Mutations in a minibinder against a bacterial nucleotidyltransferase domain protein

The target was a bacterial polymerase beta nucleotidyltransferase domain-containing protein.

Target sequence: MPFGLPPKIIDAIQAYFKQYPEVECVKVYGSRAMGTEKPGSDIDLAIFSNQDKTILVGKILGELEELSTPYLFDVTDYAKIEHPPLKDHIDRVGKIIYKKK

Starting binder, the initial reference: DEAVMRRLLAFYHFAKTTGKADPNVINDIKGDLVSLYRRHGENAERAEYITETYNLLRLLLATRDLWARFRIVMAIGSVGRRLRRALR

Folding the sequences together gives this model.
């Protein structure tokens, strides 16, 4: 299973982000990207938007929690990362879960 | 409780993205967690998450290594999300 997630969960995440044309891609990072996850591990998502559009992380978090899944989400706007360890981690291990067509 | 969790998670998101973690803000949040523990400490799940979050904030204050600090901040986010769910 990609990212240790059921296909239904991956499909729901992809369908959710499809409604936002400003989102170019979304990468999973953290334990699920590294293959070290536990069944209850969070889903850590980095959002890559086109141009300098503002991503409302709080809104996205709230809407993802409404997907009726047992998973907890964390969402990061990649364009706003100033912290080198986080950026380097996402660059090294991040794997695409959603890409705009 | 909502206000406490909002401040903790706002701190997390700021620290995660900027790498900045003001010790005064950390100590304020630790105080909030002591108060939260007084209200919820008889609930084993809530007490565990409150204690773990407190200890991670204490560890963050004592840690200077950039990568170790990054890992501690991410752990605070994870436990904080679980604490917020447990308080619902």
């Amino acid at each position: 299973m990609p990212f240790g997630l059921p296909p239904k969960i991956i499909d729901a995440i992809q369908a959710y982000f499809k409604q936002y044309p400003e989102v170019e891609c979304v990468k999973v990072y953290g334990s699920r990207a590294m293959g070290t996850e536990k069944p209850g591990s969070d889903i850590d998502l980095a959002i890559f938007s086109n141009q300098d559009k503002t991503i409302l992380v709080g809104k996205i978090l709230g809407e993802l929690e409404e997907l009726s899944t047992p998973y907890l989400f964390d969402v990061t706007d990649y364009a706003k990362i100033e912290h080198p360890p986080l950026k380097d981690h996402i660059d090294r291990v991040g794997k695409i879960i959603y890409k705009k067509k | 409780d909502e206000a406490v969790m909002r401040r903790l998670l706002a701190f997390y998101h700021f620290a995660k993205t900027t790498g900045k973690a003001d010790p005064n803000v950390i100590n304020d949040i630790k105080g909030d967690l002591v108060s939260l523990y007084r209200r919820h400490g008889e609930n084993a799940e809530r007490a565990e998450y409150i204690t773990e979050t407190y200890n991670l904030l204490r560890l963050l204050l004592a840690t200077r290594d950039l990568w170790a600090r990054f890992r501690i901040v991410m752990a605070i986010g994870s436990v904080g999300r679980r604490l917020r769910r447990a308080l619902r």

All structures and effects described here were computational predictions, and none was confirmed by experiment.

The first mutant was S78R+R82K. In binder helix 4, Ser78 grazed target Asp42, while Arg82 formed a salt bridge with it, hydrogen-bonded to the target's Gly40 backbone and lay against Leu72. The modelled interface deteriorated. Arg78 gained nothing, Lys82 only brushed target Leu72, and binder Arg84 lost its salt bridge to target Glu65. Lysine probably could not replace arginine's branched hydrogen-bonding group, though neither mutation was tested alone.

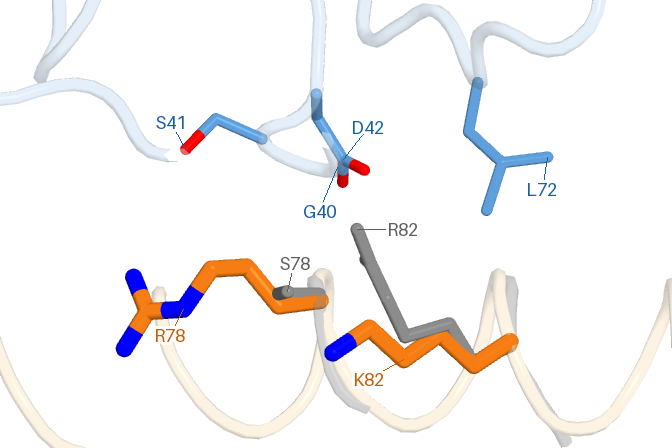
S78R+R82K near target Gly40, Asp42 and Leu72, with old side chains gray, new ones orange and target residues blue. Each close-up shows one of several predicted models, with close polar atoms joined by dashes; only those that persist from model to model count as bonds in the text.

T17I changed a helix 1 residue whose backbone hydrogen-bonded to those of target Glu82 and His83. It was predicted to boost binding and became the reference. Ile17 kept those bonds and also nestled against target Lys80 and Ile81, suggesting that the larger, nonpolar side chain buried more surface.

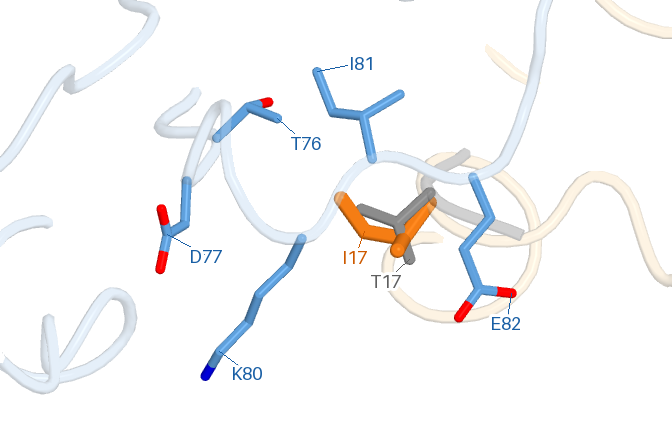
T17I near target Lys80, Ile81 and Glu82.

W67N replaced a helix 4 tryptophan resting on target Pro85 and Asp88. Predicted binding was essentially unchanged, so the reference stood. Asn67 scarcely reached target Pro85, while binder Leu66 gained contact with target His83. The large ring appeared dispensable.

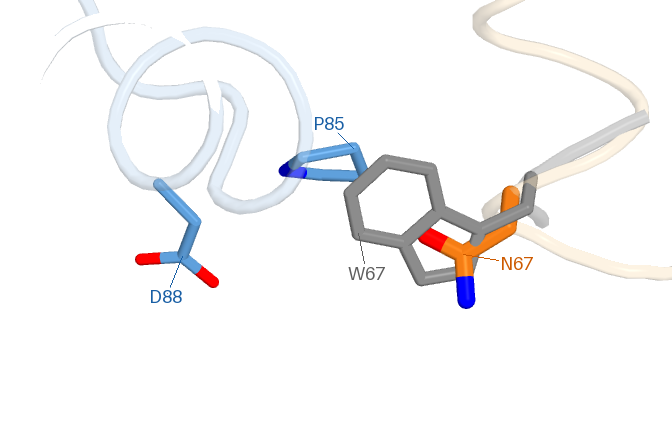
W67N near target Pro85 and Asp88.

H13R altered a helix 1 histidine that skimmed target Leu61 and Asp74. The modelled interface held steady, and the mutation was dropped. Arg13 found no lasting partner despite the nearby acid.

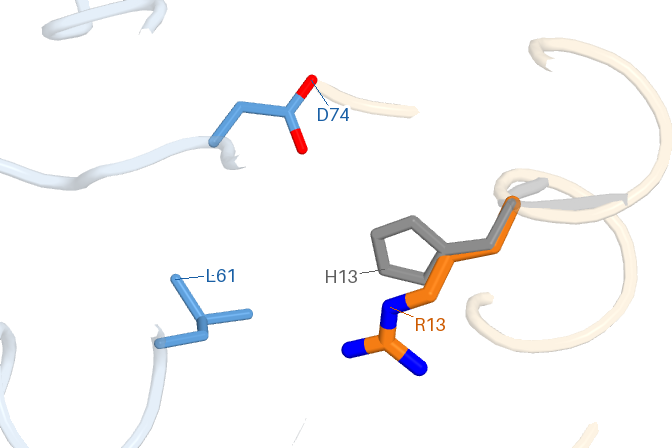
H13R near target Leu61 and Asp74.

Y12F removed the hydroxyl through which binder Tyr12 hydrogen-bonded to target Asp74. The mutant was predicted to bind about as well as the reference and was not kept. The ring still lay against Asp74, and binder Ser78 gained a hydrogen bond to target Asp42, so the hydroxyl seemed minor or its loss was offset.

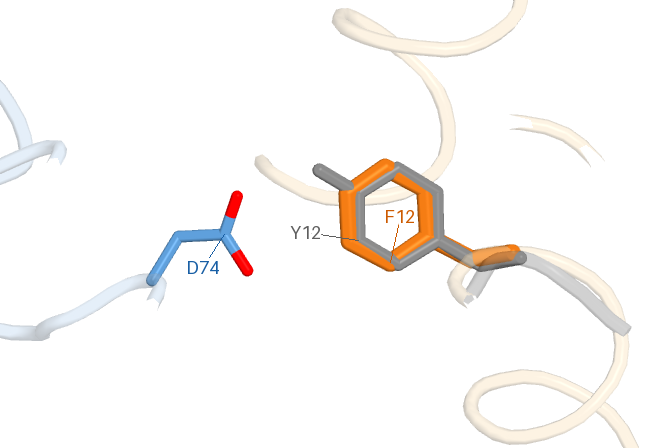
Y12F beside target Asp74.

K16R exchanged a helix 1 lysine that paired with target Asp74, hydrogen-bonded to the target's Thr76 and Val75 backbone, and leaned on Thr76 and Leu86. It was predicted to diminish binding greatly. The mutant could not be placed reliably on the target, leaving no contacts to interpret. Arginine's broad head may not have fitted a site suited to lysine's compact amine.

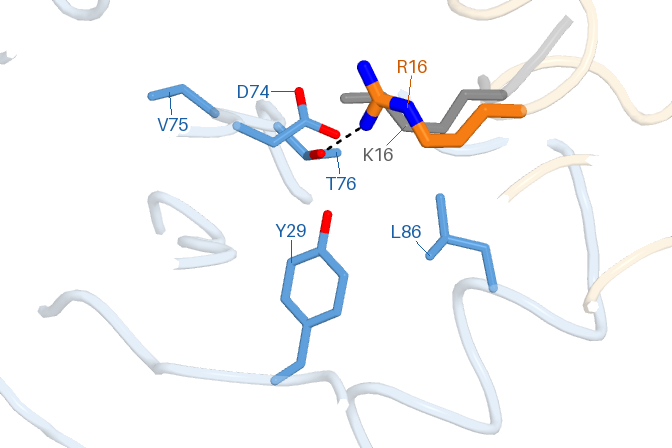
K16R near target Asp74, Val75, Thr76 and Leu86.

F70V+S78V changed binder Phe70, which covered target Pro85 and Leu86, and binder Ser78, at the edge of target Asp42. The modelled interface deteriorated sharply. Val70 touched target His83, Pro85 and Leu86, and Val78 met Asp42, but binder Arg82 left target Leu72 and binder Arg85 lost its hydrogen bond to the target's Pro70 backbone. Losing the ring, placing a nonpolar group against an acid, or both could have been responsible.

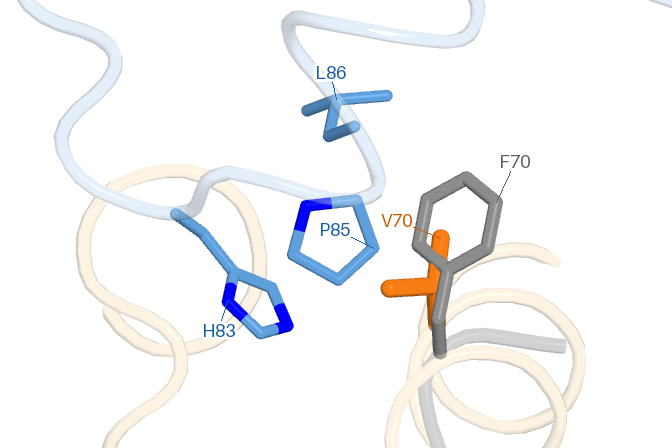
F70V near target His83, Pro85 and Leu86.

R82K+R84Q replaced binder Arg82, which engaged target Gly40, Asp42 and Leu72, and binder Arg84, the partner of target Glu65. This mutant was predicted to bind worse. Lys82 again retained only a faint contact with target Leu72, and Gln84 had no stable partner. Both mutants containing R82K had suffered, which implicated that mutation without isolating it.

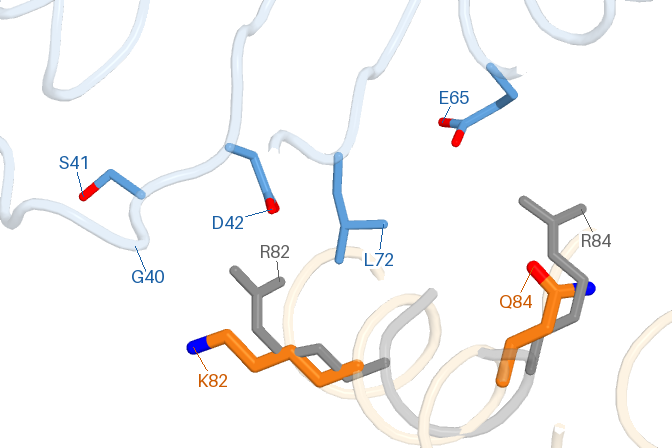
R82K+R84Q near target Gly40, Asp42, Glu65 and Leu72.

F70H swapped the phenyl ring over target Pro85 and Leu86 for an imidazole. Predicted binding diminished steeply. His70 kept only Leu86, and despite small contact gains elsewhere, binder Arg84 and Arg85 lost their bonds to target Glu65 and Pro70, respectively. This nonpolar patch probably preferred the larger, more hydrophobic ring.

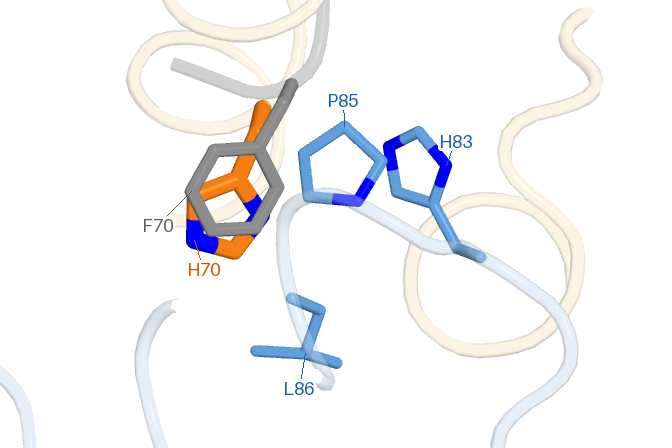
F70H near target His83, Pro85 and Leu86.

K30L+L66E changed binder Lys30, in helix 2 with no regular target contact, and binder Leu66, which sat on target Pro85. The modelled interface improved, and both mutations joined T17I in the reference. Leu30 made no lasting contact either, while Glu66 lay against target His83 as well as Pro85. Glutamate may have suited the neighboring histidine, but the credit could not be assigned to either mutation.

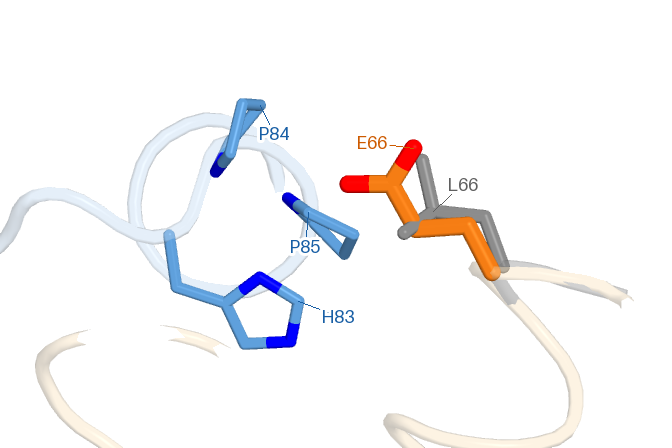
L66E near target His83, Pro84 and Pro85.

G19R+W67H altered a binder loop glycine that grazed target His83 and the tryptophan on target Pro85 and Asp88. The pair was predicted to bind far worse. Arg19 pressed against target His83, His67 lost steady contact, and binder Phe70 traded target Pro85 for His83. Since asparagine had been tolerated at position 67, losing the flexible glycine was a plausible cause, though histidine could not be excluded.

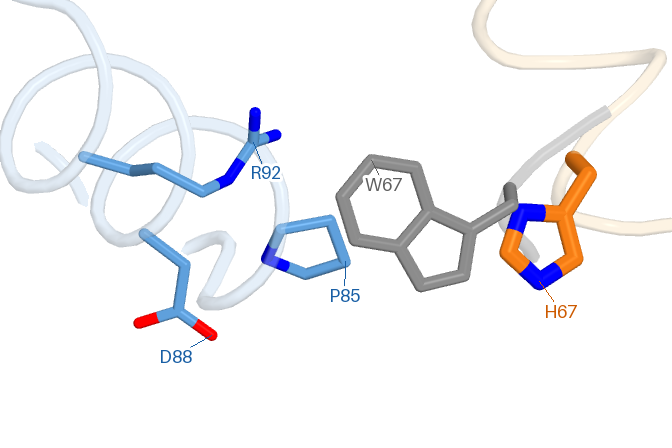
W67H near target Pro85, Asp88 and Arg92.

K16I removed the amine that bonded to target Asp74, Val75 and Thr76. The modelled interface deteriorated. Ile16 made only a backbone hydrogen bond to target His83, and new contacts elsewhere, including a salt bridge from binder Arg81 to target Asp44, apparently did not compensate. Together with K16R, this suggested that both the charge and the shape of lysine mattered.

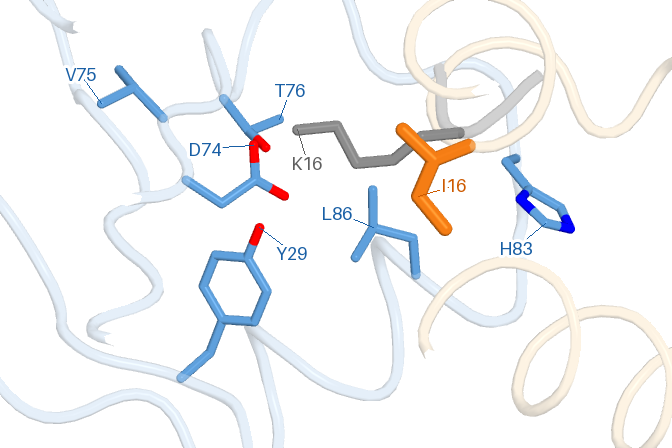
K16I near target Asp74, Val75, Thr76 and His83.

I17L rearranged the branching of the side chain against target Lys80 and Ile81. Predicted binding stayed level, and the reference kept isoleucine. Leu17 reproduced the packing and backbone bonds, so either aliphatic shape appeared to fit.

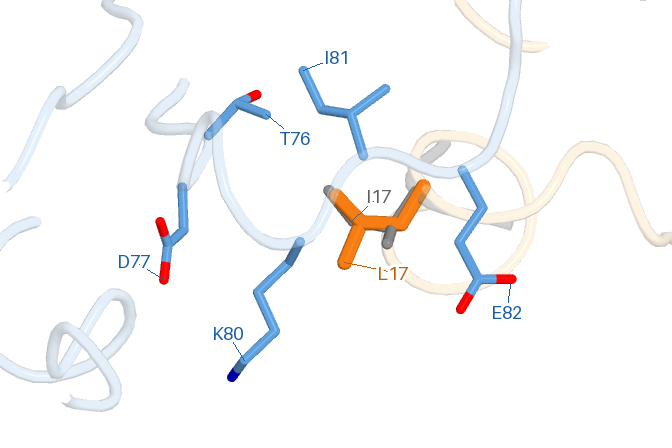
I17L near target Lys80, Ile81 and Glu82.

W67F+R81L replaced the tryptophan on target Pro85 and Asp88 along with binder Arg81, which formed salt bridges from helix 4 to target Asp42 and Asp74. The combination was predicted to diminish binding severely. Phe67 still met target Pro85, but Leu81 only skimmed the two acids and target Leu72 and Phe73. The lost salt bridges were the likelier cause, although the pair did not establish that.

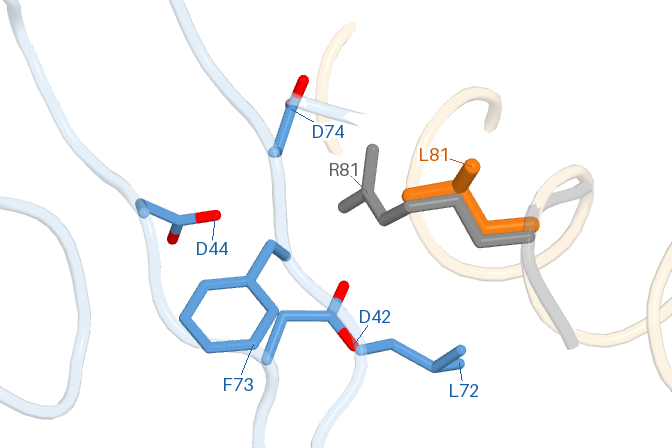
R81L near target Asp42, Leu72, Phe73 and Asp74.

R81Y changed only the arginine between target Asp42 and Asp74. The mutant was predicted to bind much worse. Tyr81 rested on target Leu61 instead, and binder Arg85 gained a salt bridge to target Glu65. Neither seemed to make up for the missing positive charge between the aspartates.

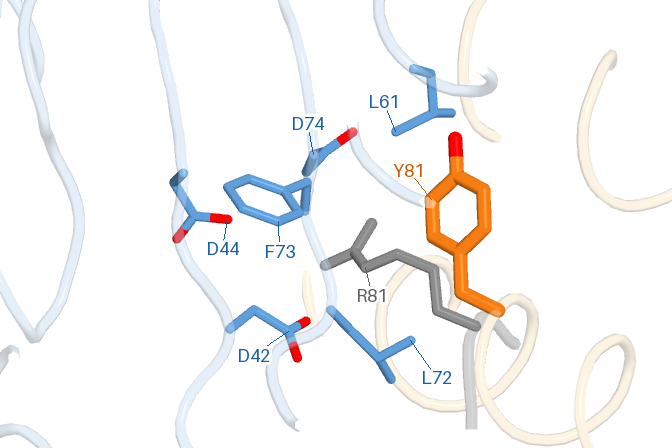
R81Y near target Asp42, Leu61 and Asp74.

W67T put a small side chain in place of the ring on target Pro85 and Asp88. The modelled interface was about as good as before, and tryptophan stayed. Thr67 made no persistent contact, further evidence that packing at this position contributed little.

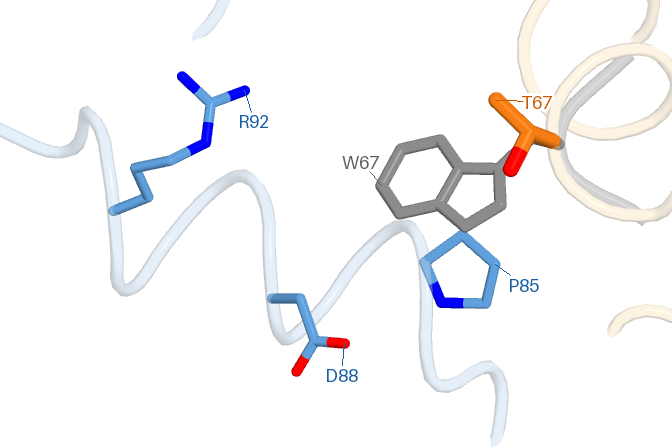
W67T near target Pro85, Asp88 and Arg92.

H13I+A15Q changed two helix 1 residues, His13 lightly touching target Leu61 and Asp74, and Ala15 just reaching target His83. Predicted binding diminished. Ile13 brushed target Val57, Gln15 remained at the fringe of His83, and binder Arg81 gained contact with target Leu72. These contacts did not explain the decline.

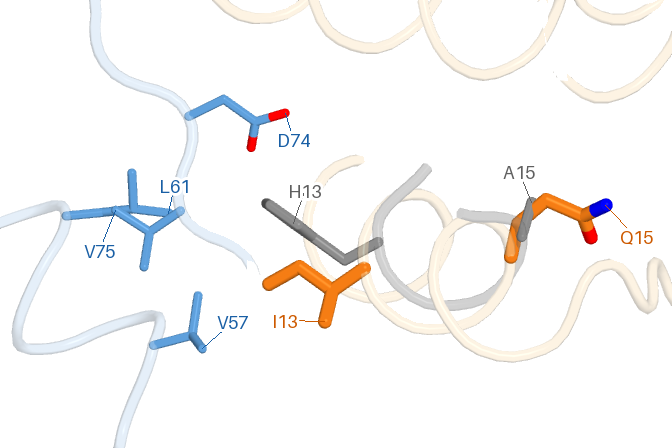
H13I+A15Q with target Val57, Leu61 and Asp74.

R81Q substituted a neutral amide for the arginine paired with target Asp42 and Asp74. The modelled interface deteriorated greatly. Gln81 made only glancing contacts with target Leu61, Leu72, Phe73 and Asp74, while binder Arg85 again paired with target Glu65. Polarity without charge was apparently insufficient here.

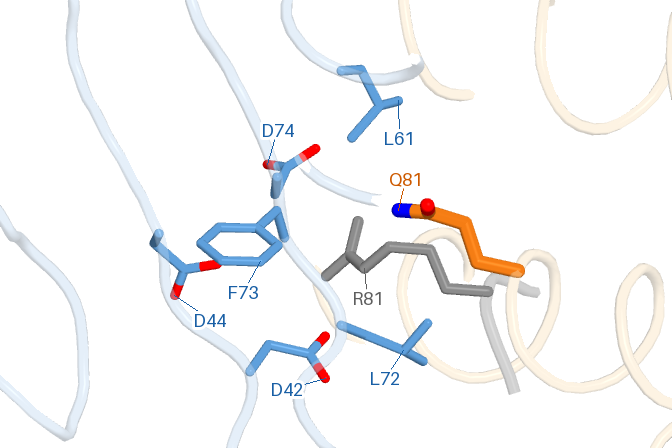
R81Q near target Asp42, Leu61, Leu72 and Asp74.

The best design overall carried T17I+K30L+L66E. It had a confidently modelled interface and was predicted to bind far better than the starting binder.

Final sequence: DEAVMRRLLAFYHFAKITGKADPNVINDILGDLVSLYRRHGENAERAEYITETYNLLRLLLATRDEWARFRIVMAIGSVGRRLRRALR

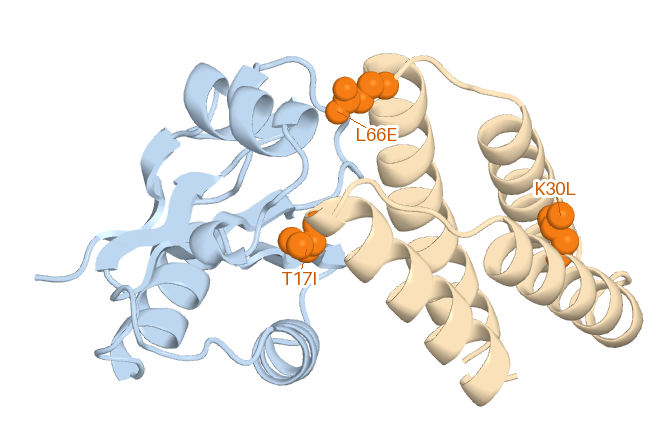
The final complex, with the target pale blue, the binder pale orange and the side chains of T17I+K30L+L66E as orange spheres.

The predictions favored a binder that met the target's acidic surface with particular basic side chains: Lys16 at target Asp74, Val75 and Thr76, Arg81 between target Asp42 and Asp74, and probably Arg82 at target Gly40 and Asp42. They also favored nonpolar packing, with binder Phe70 over target Pro85 and Leu86, and isoleucine or leucine at binder position 17 against target Lys80 and Ile81. Binder Glu66, beside target His83, was favored in combination with Leu30.

Binder position 12 tolerated phenylalanine, 13 arginine, and 67 asparagine or threonine. The predictions argued against neutral residues at binder positions 16 and 81, smaller or more polar residues at 70, and treating lysine and arginine as interchangeable.